Student: The target is a toxin from Bacteroidota, possibly just one domain of it, with this sequence: MIIRFSNSYLESIAKDESIKGKPKYDKSVIIKFKKTLKILQRMPDTKSLRLLNSLNFEPLKGKLKGKYSVRVDYHYRLIFLIEQDEITVTEILLIEDLSNHYQ

The starting binder is a nanobody: QVQLVESGGGLVQAGGSLRLSCAASGSISRLLTMGWYRQAPGKQREVVATSISASLMDYADSVKGRFTISRDNDKNTVDLQMNNLKPEDTADYYCRALFAVNPFTTINYWGQGTQVTVSS

The two are predicted to dock like this:
């Protein structure tokens, strides 16, 4: 799948760029976040995410309805939108948040 | 630059078999995932089978038990063995490859397609 970011802080972490200010996440969370992104990058579509039970791929409810998540570790989930490229029939994951407060 | 070339399409009787092959060439060092898609006339392109890794394969429900995807990383090929073919398998079959360009950036390559026609 194609990975895009709507969160510039997470994009900078993913690309190993300098982060201004104090870190929002422990190094262990950042390592697992990057590992999760590499797994998602390899997957051909969101249907295939069900092959990996540890991801716990699910739609979100309430305030986050229309969004999706996968597990990064015990406390954190990656929150994203799913978009489709109509020309190539390709799914795009638009990464929005890495959160320990989710519904 | 990467190119995908499909082969093995043709006309076959219902219950018959075909083997499709897709060869990737060019700058292929960052090849991730290869798979087969198909598009019947008047329908949307759909996934048939995907080789996510050397040991992880996924199939559309409509082809499970009849089709087998196999990948040769030495030759950079992905093959689709199609058995017990049905008229509803008639479509243009496209090879797809995912490449890593940079950390967490991927691009898709598509082949030109190969026609499979299954007659009754």
């Amino acid at each position: 799948m194609i990975i895009r970011f709507s969160n510039s802080y997470l994009e900078s972490i993913a690309k190993d760029e300098s982060i201004k200010g104090k870190p929002k996440y422990d190094k262990s969370v950042i390592i697992k976040f990057k590992k999760t992104l590499k797994i998602l990058q390899r997957m051909p579509d969101t249907k295939s995410l069900r092959l990996l039970n540890s991801l716990n791929f699910e739609p979100l409810k309430g305030k986050l309805k229309g969004k999706y998540s996968v597990r990064v570790d015990y406390h954190y989930r990656l929150i994203f939108l799913i978009e489709q490229d109509e020309i190539t029939v390709t799914e795009i994951l638009l990464i929005e948040d890495l959160s320990n407060h989710y519904q | 630059q990467v190119q995908l070339v499909e082969s093995g399409g043709g006309l076959v009787q219902a219950g018959g078999s075909l083997r499709l092959s897709c060869a990737a060439s060019g700058s292929i060092s960052r090849l991730l995932t290869m798979g087969w898609y198909r598009q019947a006339p008047g329908k949307q392109r759909e996934v048939v089978a995907t080789s996510i890794s050397a040991s992880l394969m996924d199939y559309a429900d409509s082809v499970k038990g009849r089709f087998t995807i196999s990948r040769d990383n030495d030759k950079n090929t992905v093959d689709l063995q199609m058995n017990n073919l049905k008229p509803e398998d008639t479509a243009d079959y496209y090879c797809r490859a995912l490449f890593a360009v940079n950390p967490f950036t991927t691009i898709n390559y598509w082949g030109q397609g190969t026609q499979v026609t299954v007659s009754s």

Where do they meet?

Tutor: The site includes the target's opening strand from M1 to F5, helix residues such as A14, K15, L37, Q41 and R42, the stretch from M43 to L52, and T88 to T90. Both chains are numbered sequentially, without antibody numbering. All the structures and binding outcomes here are computed predictions, not measurements. Each step changes the baseline, meaning the best design so far.

Student: Does F104→P, in CDR3, reduce the binder's affinity for the target?

Tutor: Yes, it is predicted to reduce it. The binder's F104 lies against the target's A14, K34, L37 and K38, whereas the proline variant has no reliable placement. Proline removes both the broad aromatic ring and the backbone NH, and either loss could matter. F104 stays.

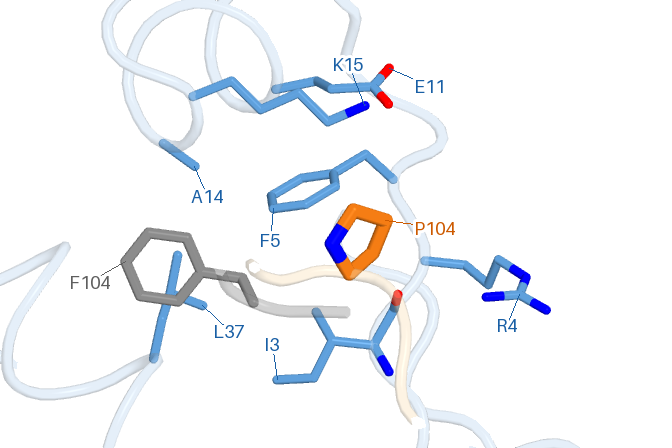
F104→P laid onto the earlier pose near the target's I3, F5, A14, K15 and L37, with the old side chain gray, the new one orange and target residues blue. In every panel, a dashed line is a polar contact in that particular model; the discussion ignores those that don't recur across predictions.

Student: Can you tell me whether T33→S, in CDR1, is likely to hurt the interaction?

Tutor: No, it should actually help. T33 hydrogen-bonds to the backbone of the target's R42, while serine only grazes P44. The gains come elsewhere: the binder's L98 meets P44, its N102 backbone bonds to Q41, and its F104 forms a backbone-to-backbone hydrogen bond with I3. Meanwhile, the binder's L32 leaves Q41, and F104 leaves K34 and L37. Dropping a methyl group may let the loops settle differently. T33→S enters the baseline.

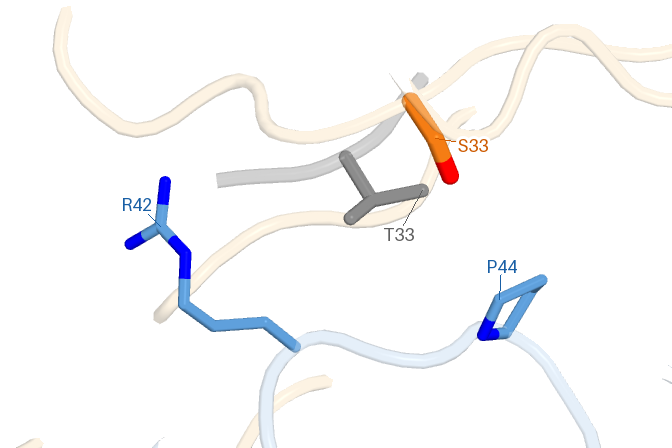
T33→S beside the target's R42 and P44.

Student: Is A100→Q, in CDR3, harmful or helpful to the complex?

Tutor: Very harmful, by the prediction. A100 makes only glancing contact with the target's Q41, and with glutamine no dependable complex emerges. A longer polar side chain might crowd the loop around Q41, though such a light contact says little about the cause. Alanine stays.

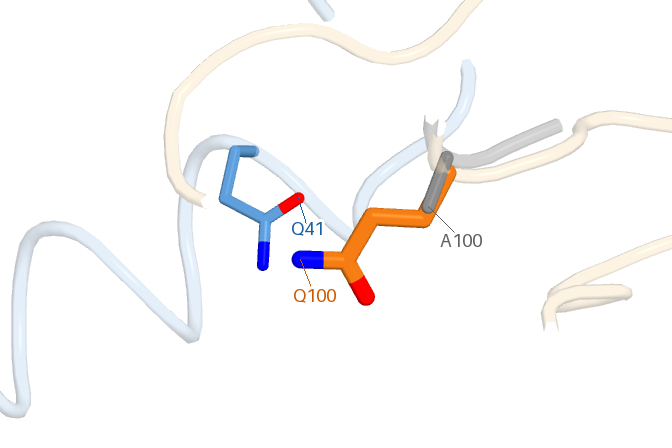
A100→Q beside the target's Q41.

Student: Does I107→P, also in CDR3, lower the affinity?

Tutor: Yes, the predicted drop is large. I107 has no consistent contact with the target in this baseline, so lost contacts don't explain why the variant's placement becomes uncertain. Proline restricts the backbone and may distort the neighboring binder residues that do reach the target. We keep isoleucine.

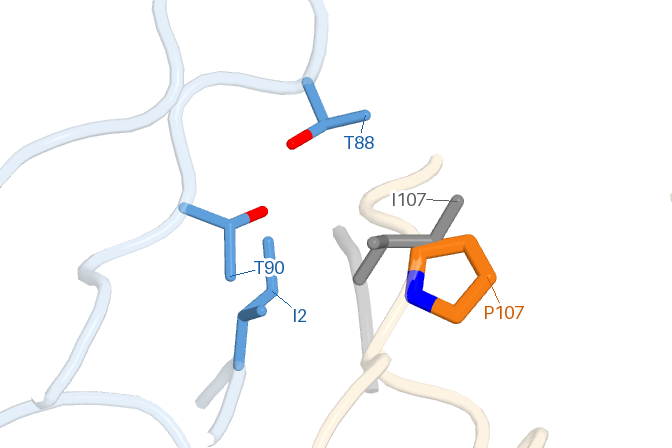
I107→P laid onto the earlier pose near the target's I2, T88 and T90.

Student: Is T106→Y, next door in CDR3, likely to hurt the interaction?

Tutor: Yes, it likely hurts a great deal. T106 hydrogen-bonds to the backbone of the target's M1 and rests against Q41; the tyrosine variant cannot be placed with confidence. Tyrosine still has a hydroxyl, but at the far end of a large ring, probably too far out to do the same job. The baseline is unchanged.

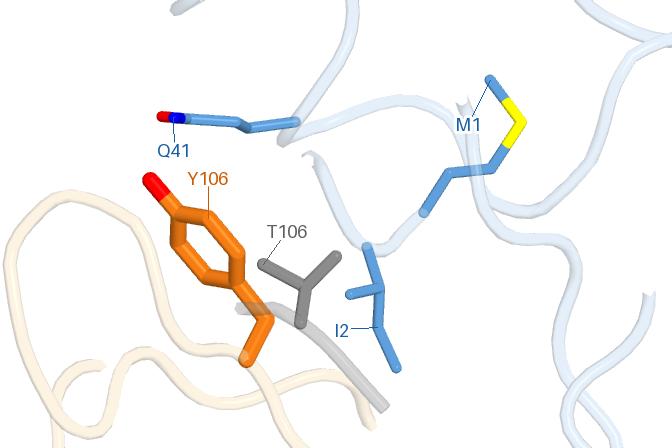
T106→Y among the target's M1, I2 and Q41.

Student: Would F104→I be harmful or helpful?

Tutor: The prediction is strongly harmful. In the current baseline, F104 nestles against the target's I3, F5, A14 and K15, besides its backbone bond to I3. Isoleucine leaves the binding arrangement unresolved. It is hydrophobic and keeps the backbone NH, so taken with proline, this suggests that the ring's size and flat shape matter. Phenylalanine remains.

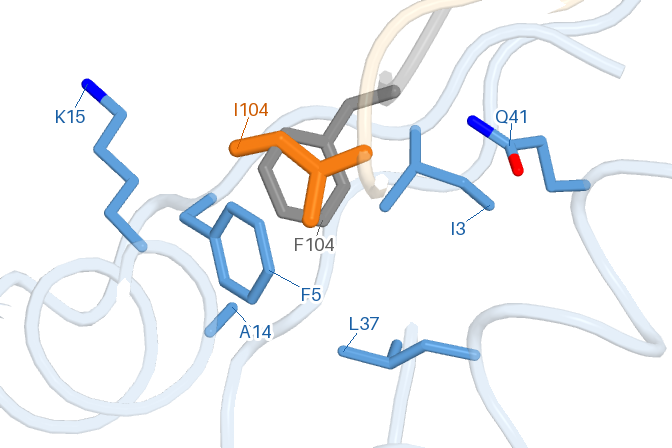
F104→I near the target's I3, F5, A14, K15, L37 and Q41.

Student: Does T106→F weaken binding?

Tutor: Yes, it is expected to weaken it sharply. Threonine's bond to the target's M1 and its contact with Q41 give way to a complex with no trustworthy geometry. Phenylalanine offers no side-chain hydrogen bond and is nearly as bulky as tyrosine, so crowding could account for both results. It is not adopted.

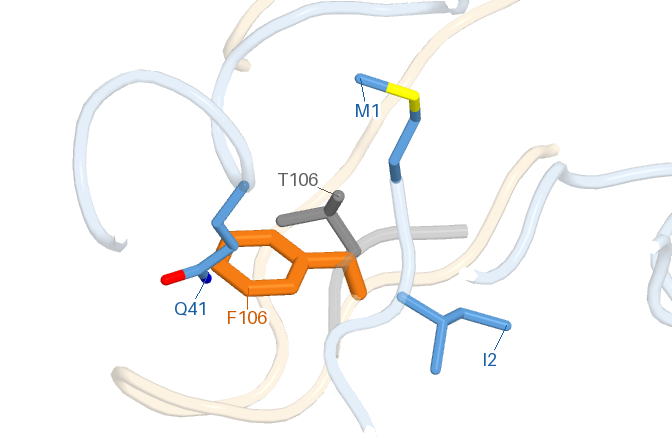
T106→F laid onto the earlier pose near the target's M1, I2 and Q41.

Student: Could you tell me whether L98→H, in CDR3, is likely to hurt?

Tutor: Yes, it likely does. L98 sits against the target's P44. Histidine instead touches M1 and hydrogen-bonds to the backbones of M1 and Q41. New hydrogen bonds are not automatically a gain, because polar groups must give up water to form them. The nonpolar fit of leucine against proline may be worth more, and L98 stays.

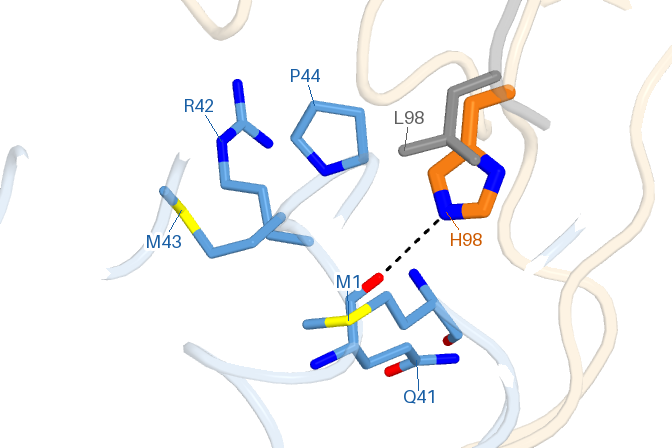
L98→H near the target's M1, Q41, R42, M43 and P44.

Student: Is T105→V, in CDR3, harmful or helpful?

Tutor: Markedly harmful, as modelled. T105 only brushes the target's Q41 in this baseline, yet the valine variant finds no convincing position. Valine has almost the same shape, with a methyl replacing the hydroxyl. That hydroxyl may support the loop or favor contact with water, but the target contacts don't settle it. Threonine is retained.

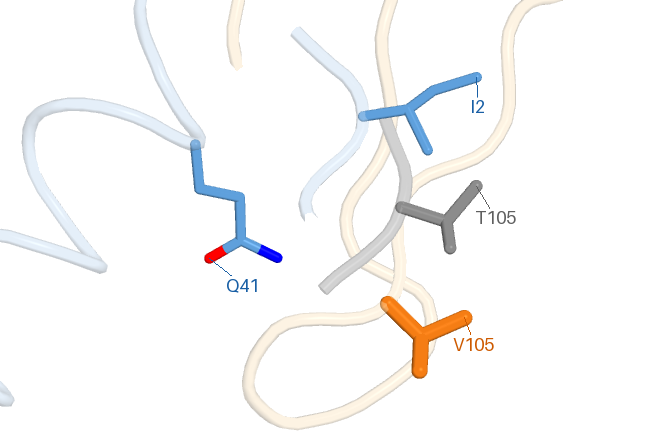
T105→V beside the target's I2 and Q41.

Student: Does T106→L reduce the affinity?

Tutor: Yes, the computed loss is large. Where threonine bonds to the target's M1 and leans on Q41, leucine yields no reliable complex. So the trouble extends beyond aromatic rings: a larger, nonpolar side chain seems ill suited to this polar spot. The baseline holds.

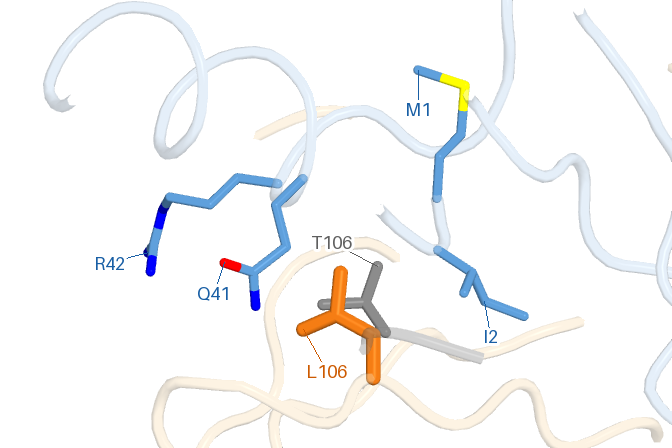
T106→L laid onto the earlier pose near the target's M1, I2, Q41 and R42.

Student: Is S33→F likely to hurt the interaction?

Tutor: Yes, it should hurt badly. Serine just reaches the target's P44, and with phenylalanine the placement becomes uncertain. An aromatic ring can stack well on proline, but it needs room. Since even threonine fares worse than serine, space here is probably limited. S33 stays.

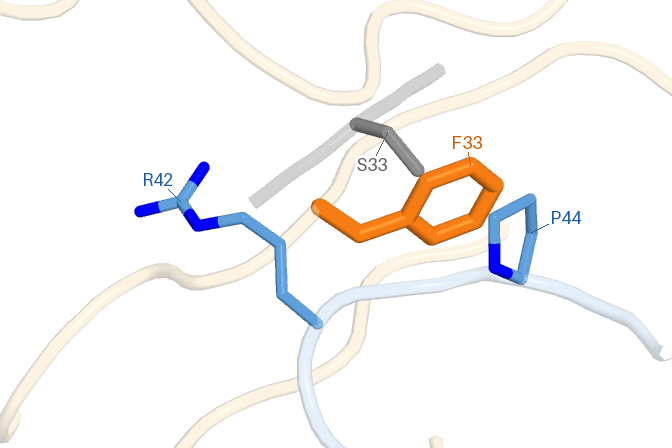
S33→F beside the target's R42 and P44.

Student: Is R96→H, at the start of CDR3, harmful or helpful?

Tutor: It is predicted to be very harmful. R96 bonds to the backbone of the target's P44 in the starting design, but only skims that residue in the baseline. Histidine gives no credible arrangement. That faint contact doesn't explain so large a loss; arginine's length or charge may help organize the binder itself. We keep R96.

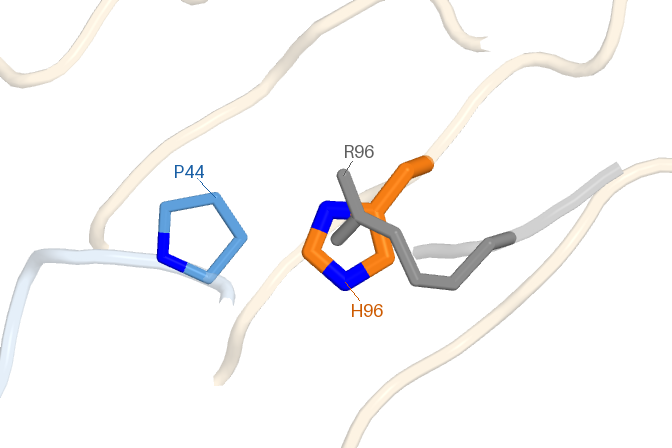
R96→H near the target's P44.

Student: Does T106→S reduce the binder's affinity?

Tutor: No, it is predicted to raise it greatly. Threonine bonds to the backbone of the target's M1 and rests on Q41. Serine pairs with M1 backbone to backbone, and hydrogen-bonds to both the backbone and the side chain of Q41. Keeping the hydroxyl while shedding a methyl probably lets it fit more closely, which also agrees with the poor results for tyrosine, phenylalanine and leucine. The baseline now carries T33→S + T106→S.

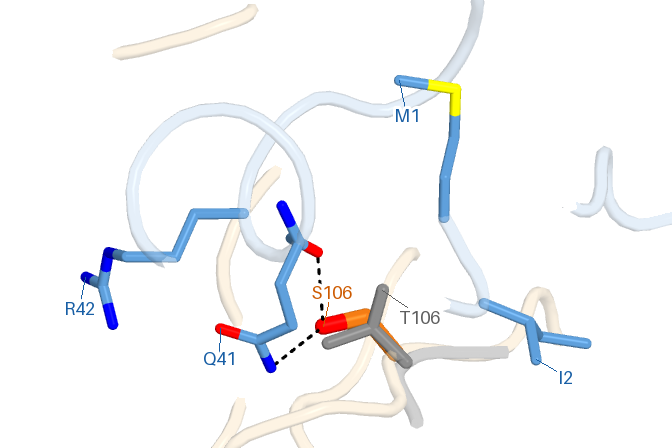
T106→S among the target's M1, I2, Q41 and R42.

Student: Can you say whether L32→W, in CDR1, is likely to hurt?

Tutor: Yes, it likely hurts. Leucine and tryptophan both lie against the target's R42, and in the variant the binder's S106 also presses on Q41. Tryptophan often pairs well with arginine, but here its bulk finds no new partner. The contacts don't reveal why it does worse. Leucine stays.

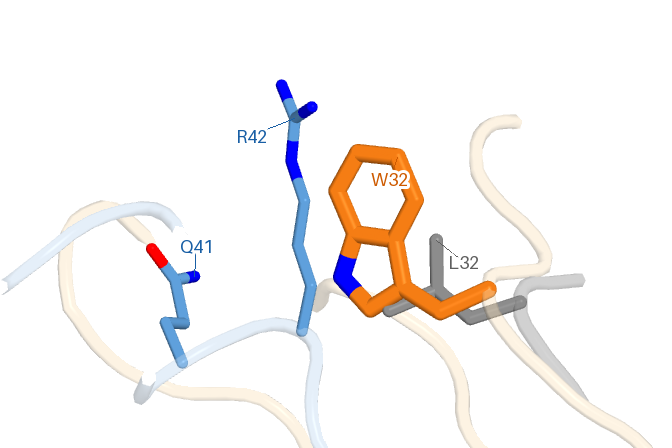
L32→W beside the target's Q41 and R42.

Student: Would S33→R be harmful or helpful to the complex?

Tutor: Severely harmful, according to the prediction. Serine's light touch on the target's P44 gives way to a complex that cannot be positioned reliably. Arginine is long, so it may crowd this spot as phenylalanine seems to, and its charge could be unwelcome near the target's R42. Serine is kept.

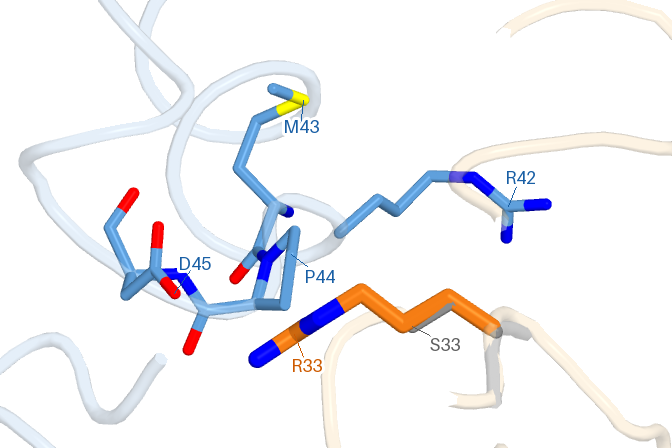
S33→R laid onto the earlier pose near the target's R42, M43, P44 and D45.

Student: Does R30→G, in CDR1, lower the affinity?

Tutor: No, predicted affinity stays about the same. Neither arginine nor glycine makes a lasting contact with the target, which probably explains why removing a whole charged side chain matters so little. With no clear gain, the baseline keeps R30.

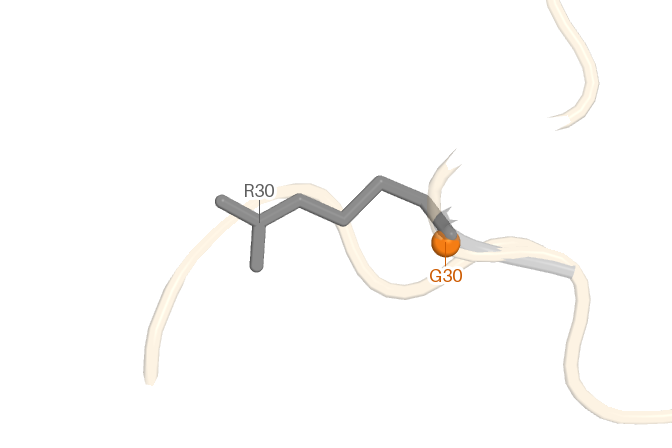
R30→G, with no target residue close enough to be drawn.

Student: Which design comes out best overall?

Tutor: The one with T33→S + T106→S, which is predicted to bind far better than the start and has a confidently modelled interface: QVQLVESGGGLVQAGGSLRLSCAASGSISRLLSMGWYRQAPGKQREVVATSISASLMDYADSVKGRFTISRDNDKNTVDLQMNNLKPEDTADYYCRALFAVNPFTSINYWGQGTQVTVSS

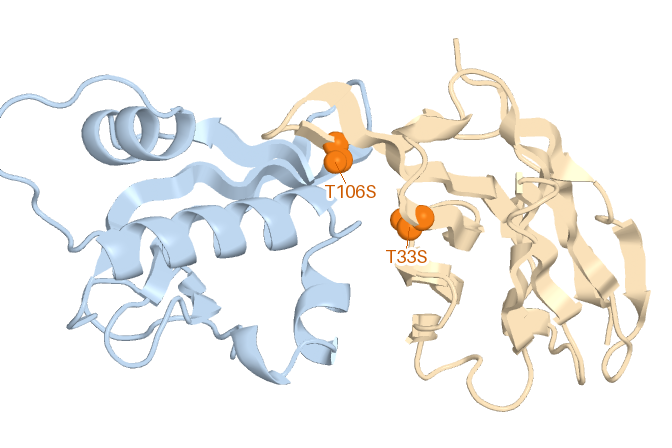
The whole final complex, with the target pale blue, the binder pale orange and the side chains changed by T33→S + T106→S as orange spheres.

Student: So what does this target want from a binder?

Tutor: The predictions favor a CDR3 that lies closely along the target's opening strand and Q41. The binder's F104 and S106 make backbone bonds to the target's I3 and M1, while N102, T105 and S106 bond to Q41. Position 104 favors an aromatic ring against I3, F5, A14 and K15, and position 106 a very small hydroxyl side chain. Near the target's R42 and P44, the preferred binder residues are a small serine at 33 and leucines at 32 and 98.

Other contacts surround these, though no substitution tests them. The binder's I52 and L56 give nonpolar cover to the target's M43, P44 and L51, its D58 forms a salt bridge with K47, and its Y37 bonds to D45. Its N108 and W110 hydrogen-bond along the target's T88 to T90.

The predictions argue against bulk at binder positions 32, 33, 100 and 106, proline at 104 or 107, isoleucine at 104, histidine at 96 or 98, and valine at 105. Here they favor trimming a side chain slightly while keeping its hydroxyl, and treating even lightly contacting residues with care.